# Reading a minibinder's interface with a DUF2969 protein

The target is a DUF2969 domain-containing protein from Lactobacillaceae, possibly just one domain of it: MSKKDKSISVTLNETKVNDQTVTEVLIGKQIIGQVIQNGDRYEAEMMSDNQPFAHSKSFDESLQEVLSAYHLHKG

The starting minibinder has 91 residues: SNYIFIPFPDKSKKFKKLSKETQKVLMELLTEAVDKAVKKGIGELSIMEADYKGETYTFLAFLAIFKGEPRIWASIYDKNKEVIFMAKVKQ

Backbone model:
Amino acid sequence: MSKKDKSISVTLNETKVNDQTVTEVLIGKQIIGQVIQNGDRYEAEMMSDNQPFAHSKSFDESLQEVLSAYHLHKG
Amino acid sequence: SNYIFIPFPDKSKKFKKLSKETQKVLMELLTEAVDKAVKKGIGELSIMEADYKGETYTFLAFLAIFKGEPRIWASIYDKNKEVIFMAKVKQ
């Protein structure tokens, strides 16, 4: 069994835009995506797409969607 | 270290279809990734790839502070970058 590992520093920054809570996801100084709270649901959005690609009742699940999309599609 | 994995059912369906042997091995590897994330501390996304029985799996683990509380997240993806397992983790 072969294994490779690494780690990436990630910062979360919470802000409000038009009374919506937005959690920005940063790698270094660059925002790579965000999680937008819309009522009792959370929407995941990559900075490159300008459109939500996932939604959930769980902030945790939506955040994981952003992180996995970044890692799996980094290029 | 003993972790409790609380899976998101809609993101963990493929895991349930794997053999019990494979489930055990993947959970051991995911636990290793979680251990690394915890040891690295807040704000570090741990990424591990491993080959098992000719298949490549990717393991993600992340420790963050959310609303004043530490949170641990963990997930597994197959070679096609499709989610197999996704969970919150309790220590």

The binder's second strand lies along the target's N-terminal stretch, with backbone hydrogen bonds running from target Ser2 to Val10. Other binder side chains meet a helical surface spanning target Phe59 to Leu72. Every structure and binding verdict here is computed, not measured.

Each candidate makes substitutions in the template, the best binder so far, and replaces it only if predicted to be better.

## 1. Leu45 and Phe66

Binder Leu45 pairs its backbone with target Ile8, and Phe66 rests against target Phe59. How do isoleucine in place of Leu45 and tyrosine in place of Phe66 affect recognition?

Predicted recognition suffers. The complex cannot be modelled reliably, so contacts cannot tell us which substitution is responsible.

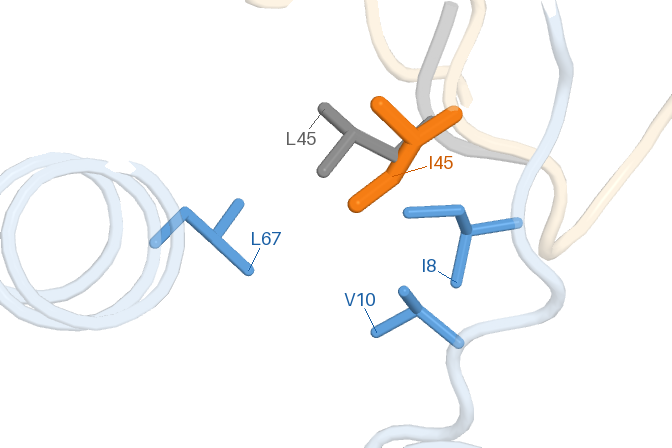
Isoleucine (orange) in place of Leu45 (gray), with target Ile8, Val10 and Leu67 in blue. These views use one predicted model apiece and draw its polar contacts as dashes; some don't hold up in repeat predictions, and the text doesn't count them.

## 2. Leu29 and Phe62

Binder Leu29 touches target Met1, while Phe62 meets target Val10, Leu63 and Leu67. Do phenylalanine in place of Leu29 and leucine in place of Phe62 make a poorer binder?

No, an equivalent one is predicted. Phe29 still reaches target Met1, while the smaller Leu62 keeps only target Val10, suggesting that the ring's extra reach is dispensable.

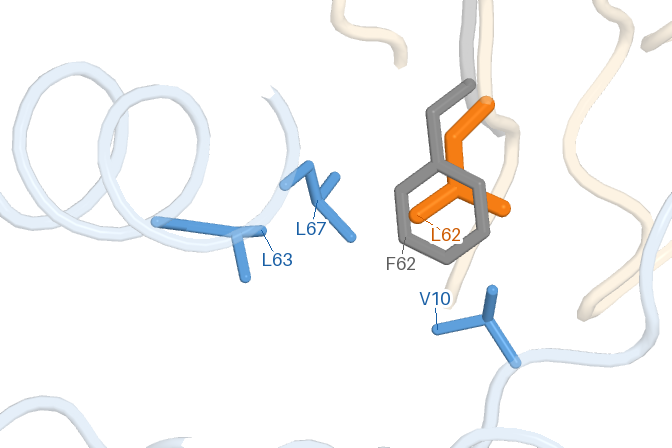
Leucine in place of Phe62, with target Val10, Leu63 and Leu67.

## 3. Lys11 and Leu45

Binder Lys11 forms salt bridges with target Glu61 and Glu65, and Leu45 pairs with target Ile8. Would tyrosine in place of Lys11 and asparagine in place of Leu45 improve the template?

No, the prediction is a large setback, with no dependable structure. Losing a positive charge and making a hydrophobic strand position polar could both contribute.

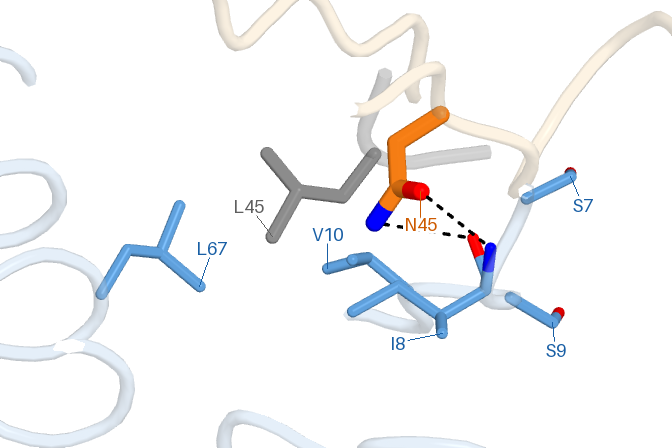
Asparagine in place of Leu45, with target Ile8, Val10 and Leu67.

## 4. Phe8 and Ile47

Binder Phe8, in a loop, touches target Ser58 and Glu61. Ile47 pairs with target Lys6 and nestles against target Lys6, Ile8 and His71. Should histidine in place of Phe8 with leucine in place of Ile47 be avoided?

Yes, predicted binding drops, and the binder's placement becomes uncertain. Isoleucine's branching near the backbone may suit this strand better, though neither substitution is tested alone.

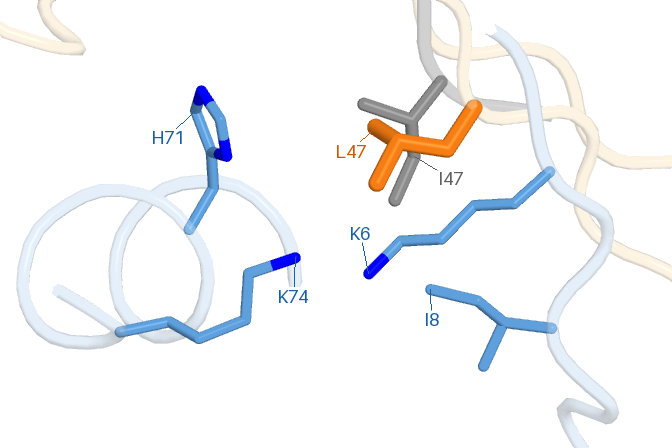
Leucine in place of Ile47, with target Lys6, Ile8 and His71.

## 5. Glu44 and Phe66

Binder Glu44 hydrogen-bonds to target Ser7 and Ser9, and Phe66 meets target Phe59. What does arginine in place of each do to recognition?

It looks essentially the same in the prediction. Arg44 bonds to target Ser7 and lies along target Ile8 and Ser9, while Arg66 retains the Phe59 contact. Position 44 apparently needs no negative charge.

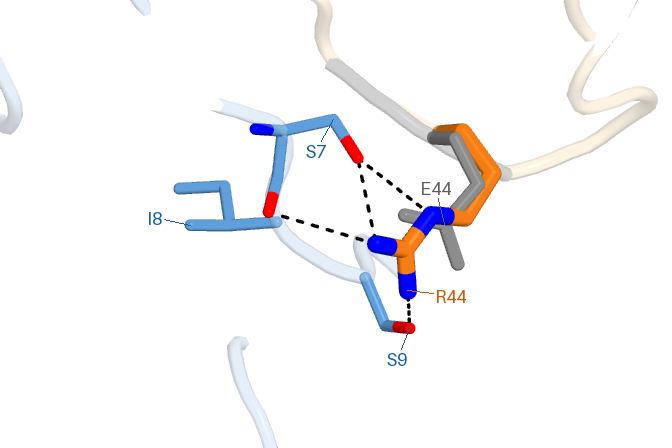
Arginine in place of Glu44, with target Ser7, Ile8 and Ser9.

## 6. Lys11 and Gly43

Binder Lys11 bridges to target Glu61 and Glu65, and Gly43 pairs with target Val10. Is binding poorer with arginine in place of Lys11 and serine in place of Gly43?

No, it is computed to be equivalent. Arginine preserves the salt bridges, and serine adds a hydrogen bond to the target Val10 backbone without evident benefit.

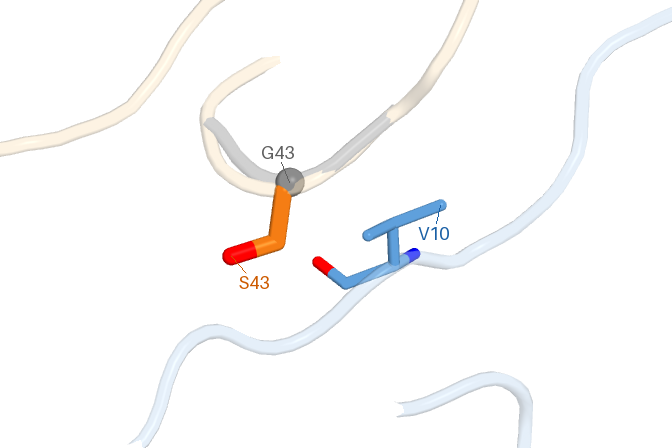
Serine in place of Gly43, with target Val10.

## 7. Glu44 and Leu45

These binder neighbours hydrogen-bond along target Ser7 to Ser9. Would lysine in place of Glu44 and phenylalanine in place of Leu45 be an improvement?

No, a severe setback is predicted, and no trustworthy arrangement emerges. Since candidate 5 tolerates a positive charge at 44, the bulky ring at 45 is the likelier cause.

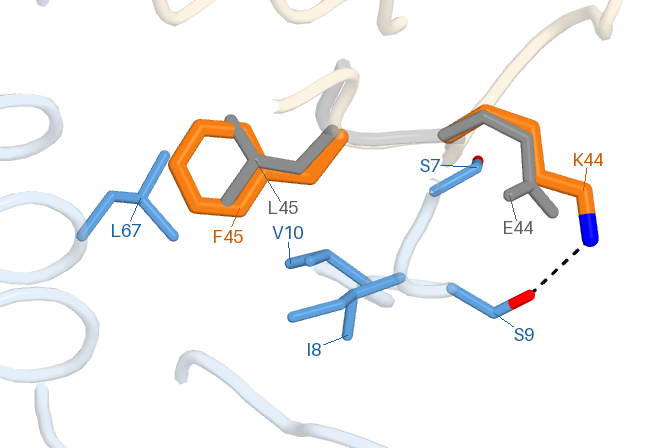
Phenylalanine in place of Leu45 and lysine in place of Glu44, with target Ser7 to Val10.

## 8. Phe8 and Glu49

Binder Phe8 lies against target Ser58 and Glu61, and Glu49 pairs with target Lys4. Should aspartate in place of both be avoided?

Not necessarily, as the predicted effect is neutral. Asp49 keeps the backbone bond. Asp8 brings negative charge near target Glu61, but a similar repulsion involving binder Asp10 disappears, perhaps offsetting it.

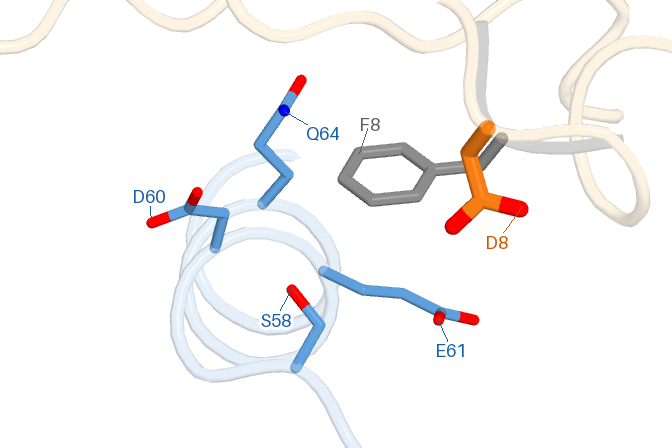
Aspartate in place of Phe8, with target Ser58, Asp60 and Glu61.

## 9. Phe8 and Ile47

Binder Phe8 contacts target Ser58 and Glu61, and Ile47 sits among target Lys6, Ile8 and His71. How does recognition respond to valine in place of Phe8 and arginine in place of Ile47?

It is predicted to suffer badly. The geometry is unresolved, but arginine plausibly fits poorly beside the target's hydrophobic Ile8 and positive Lys6.

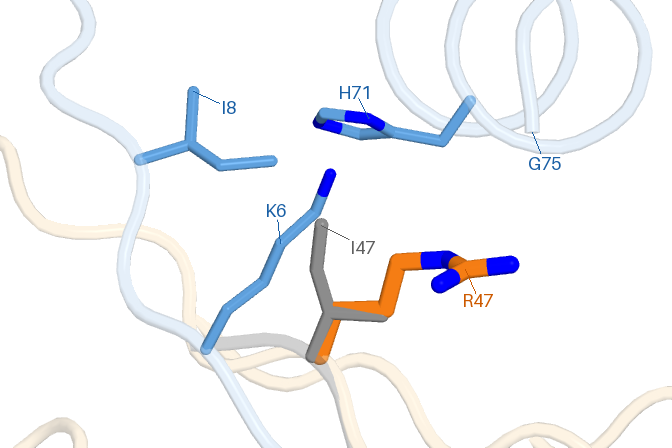
Arginine in place of Ile47, with target Lys6, Ile8 and His71.

## 10. Phe8 and Leu45

Binder Phe8 touches target Ser58 and Glu61, while Leu45 pairs with target Ile8. Do tryptophan in place of Phe8 and isoleucine in place of Leu45 give a poorer binder?

Yes, far poorer by prediction, with no reliable contacts to inspect. Every replacement of Leu45 has accompanied a loss, suggesting that its shape matters as well as its hydrophobicity.

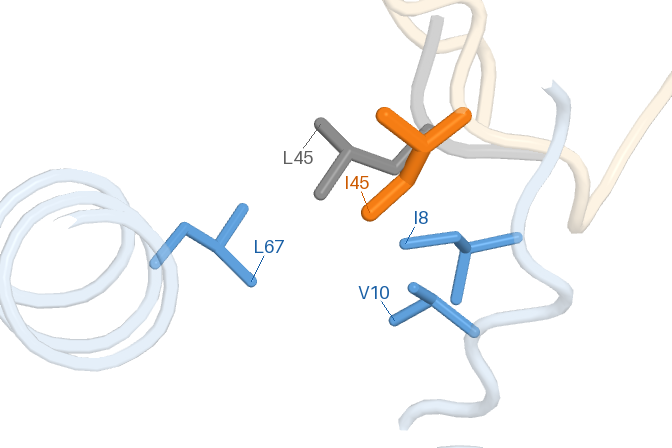
Isoleucine in place of Leu45, with target Ile8, Val10 and Leu67.

## 11. Phe66 and Lys81

Binder Phe66 meets target Phe59, and loop residue Lys81 touches target Leu72 and bonds to its backbone. Would isoleucine in place of each improve the template?

No, the predicted change is lateral. Both isoleucines keep their packing partners, and hydrophobic contact may compensate for the lost hydrogen bond.

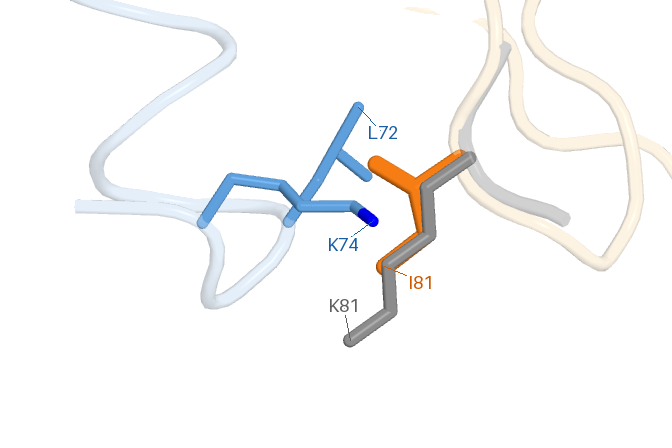
Isoleucine in place of Lys81, with target Leu72 and Lys74.

## 12. Phe8 and Phe66

Binder Phe8 leans on target Ser58 and Glu61, and Phe66 on target Phe59. Should serine in place of Phe8 with histidine in place of Phe66 be avoided?

No, the pair boosts predicted binding, and this becomes the template. Ser8 hydrogen-bonds to target Glu61, His66 stays against target Phe59, and binder Lys67 gains a salt bridge to target Glu14. A hydroxyl may suit the acidic patch better than a ring, but either substitution could drive the gain.

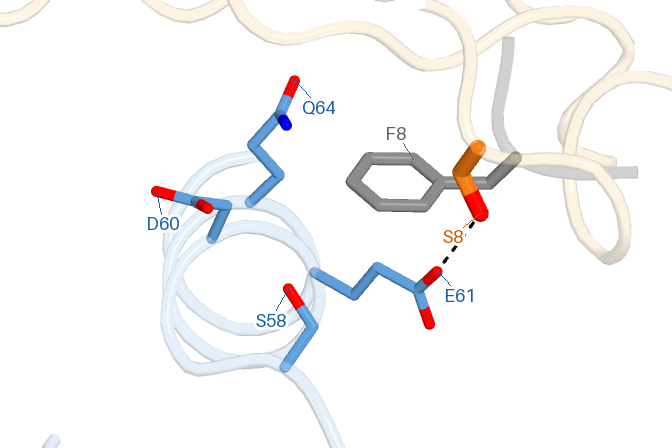
Serine in place of Phe8, with target Ser58, Asp60 and Glu61.

## 13. Ile47 and Tyr52

Binder Ile47 contacts target Lys6, Ile8 and His71, whereas Tyr52 only grazes target Met1. What happens to recognition with arginine in place of Ile47 and isoleucine in place of Tyr52?

Predicted recognition falls sharply, leaving no credible model of the complex. Arg47 is shared with candidate 9, which strengthens the case against it.

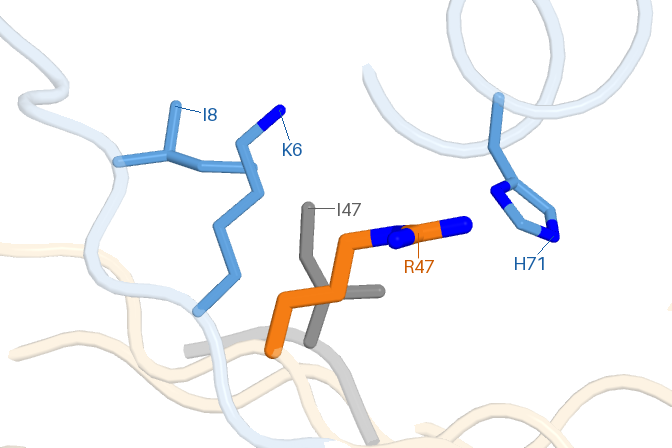
Arginine in place of Ile47, with target Lys6, Ile8 and His71.

## 14. Lys11 and His66

Binder Lys11 now touches target Glu61 and bridges to target Glu65, while His66 meets target Phe59. Is binding poorer with arginine in place of Lys11 and phenylalanine in place of His66?

Yes, it is predicted to be poorer. Yet Arg11 bridges both glutamates and bonds to the target His55 backbone, and Phe66 keeps its partner. These contacts do not explain the loss, though arginine's earlier tolerance points toward position 66.

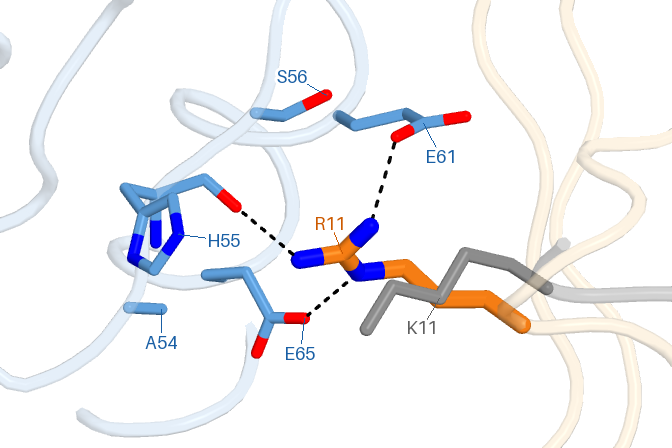
Arginine in place of Lys11, with target His55, Glu61 and Glu65.

## 15. Gly43 and His66

Binder Gly43 pairs with target Val10, and His66 adjoins target Phe59. Would phenylalanine in place of both improve matters?

No, a major setback is computed. Phe43 keeps the backbone bond and reaches target Leu12, but binder Leu45 loses target Val10 and binder Phe62 loses target Leu12. Bulk at 43 may disturb nearby packing, adding to any cost of removing histidine.

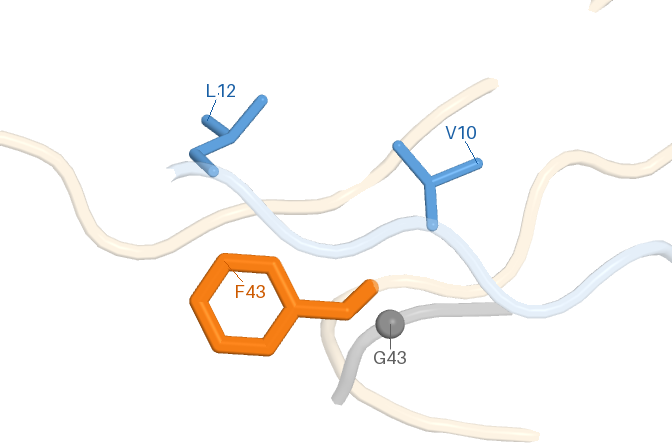
Phenylalanine in place of Gly43, with target Val10 and Leu12.

## 16. Glu44 and Ser46

Binder Glu44 bonds to target Ser7 and Ser9, while Ser46 hardly reaches target Lys6. Should histidine in place of Glu44 with isoleucine in place of Ser46 be avoided?

No, predicted binding rises, and both join the template. His44 merely brushes target Ile8 and Ser9, while Ile46 settles against target Ser7. Isoleucine's packing and preference for strands may outweigh the lost hydrogen bonds, although its effect is not isolated.

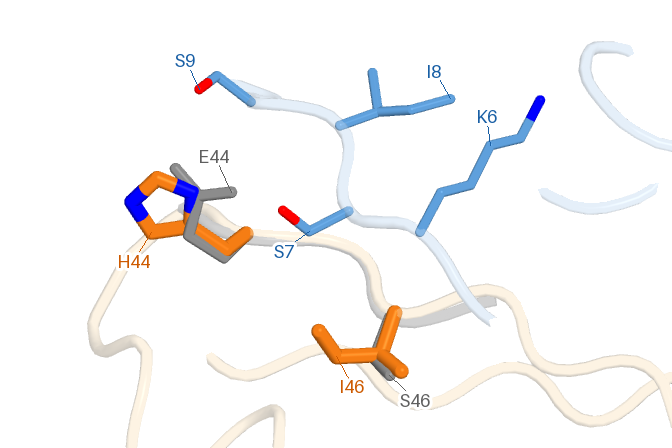
Histidine in place of Glu44 and isoleucine in place of Ser46, with target Lys6 to Ser9.

## 17. Ile46 and Ala50

Binder Ile46 rests on target Ser7, and Ala50 on target Lys3. How do glutamate in place of Ile46 and asparagine in place of Ala50 affect recognition?

It suffers greatly in the prediction. Both contacts survive and Glu46 adds a hydrogen bond to target Ser7, but binder Glu32 and Lys36 lose packing against target Lys3 and Asp5. The polar replacements may support the paired strand less well.

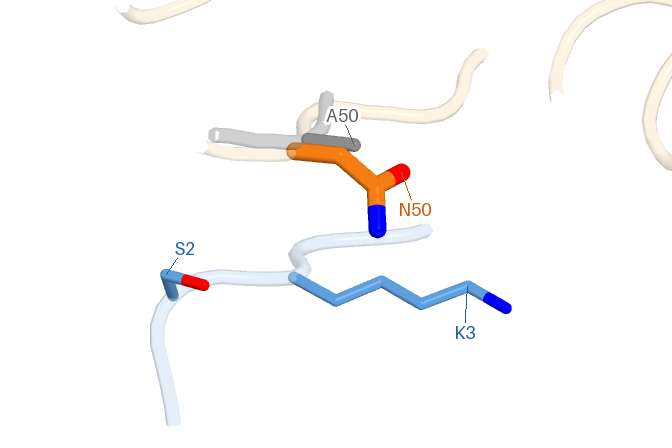
Asparagine in place of Ala50, with target Ser2 and Lys3.

## 18. Phe62 and Lys88

Binder Phe62 now contacts target Val10, Leu12 and Leu67, while Lys88, in the fifth strand, skims target Asp60. Do leucine in place of Phe62 and proline in place of Lys88 make a poorer binder?

No, a better one is predicted, and it becomes the template. Leu62 keeps only target Val10, Pro88 fits against target Asp60, and binder Arg71 regains a salt bridge to that aspartate. Leu62 appears in the neutral candidate 2, so proline may be the contributor, though the backgrounds differ.

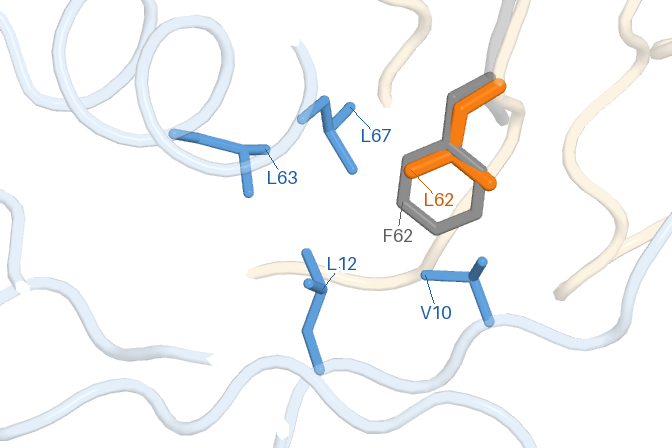
Leucine in place of Phe62, with target Val10, Leu12 and Leu67.

## 19. His66 and Lys81

Binder His66 meets target Phe59, while Lys81 touches target His71 and Leu72 and bonds to the former's backbone. Should phenylalanine in place of His66 with glycine in place of Lys81 be avoided?

Yes, predicted binding drops steeply. Phe66 touches target Leu12 and Phe59, but Gly81 scarcely reaches target Leu72, and binder Tyr77 loses its bond to target Ser68. A looser hold on this end of the helix may compound the loss of histidine.

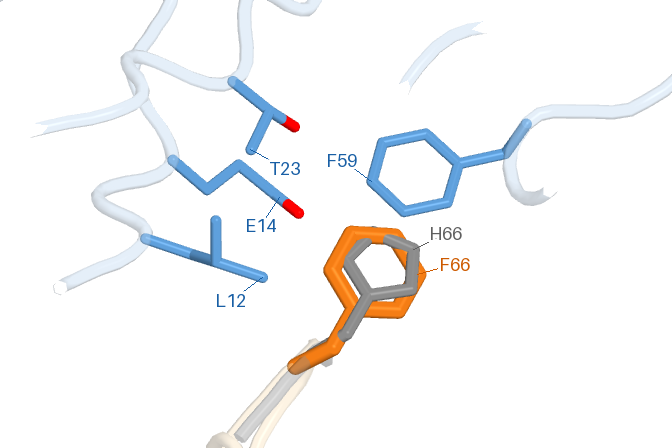
Phenylalanine in place of His66, with target Leu12, Glu14 and Phe59.

## What this target wants

Candidate 18 is the best overall, predicted to bind far better than the start: SNYIFIPSPDKSKKFKKLSKETQKVLMELLTEAVDKAVKKGIGHLIIMEADYKGETYTFLALLAIHKGEPRIWASIYDKNKEVIFMAPVKQ

It carries forward Ser8, His44, Ile46, Leu62, His66 and Pro88.

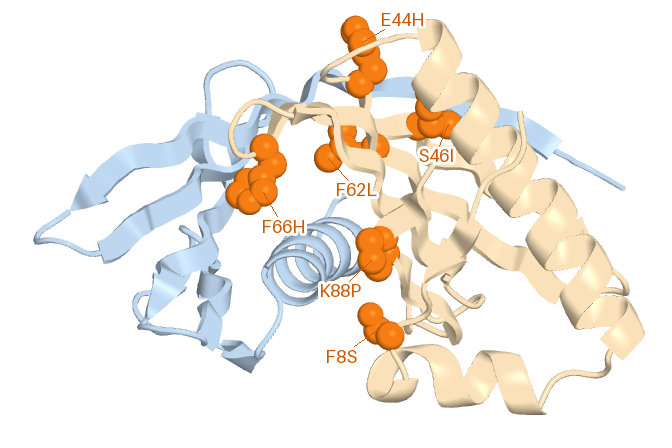
The final complex, with the target pale blue, the binder pale orange and side chains that differ from the start as orange spheres.

The predictions favor a binder that pairs with the target's strand, through the backbones of binder Gly43, Leu45, Ile47, Glu49 and Asp51. Along this edge they prefer a small residue at 43, leucine at 45 and isoleucine at 46 and 47, while 44 accepts either charge.

Against the helix, the favored design combines charge matching with packing. Binder Lys11 and Arg71 bridge to target Glu65 and Asp60, binder Trp73 covers target Leu63 and Gln64, and binder Pro88 touches target Asp60. Binder Tyr77 and Lys81 hold the far end, around target His71. Histidine looks preferable at binder position 66, since every return to phenylalanine accompanies a loss, while leucine suffices at 62.

The predictions argue against replacing binder Leu45, putting charge at 46 or 47, adding bulk at 43 or removing the side chain at 81. Because the substitutions come in pairs, each of these preferences is an inference, firmest where several candidates agree.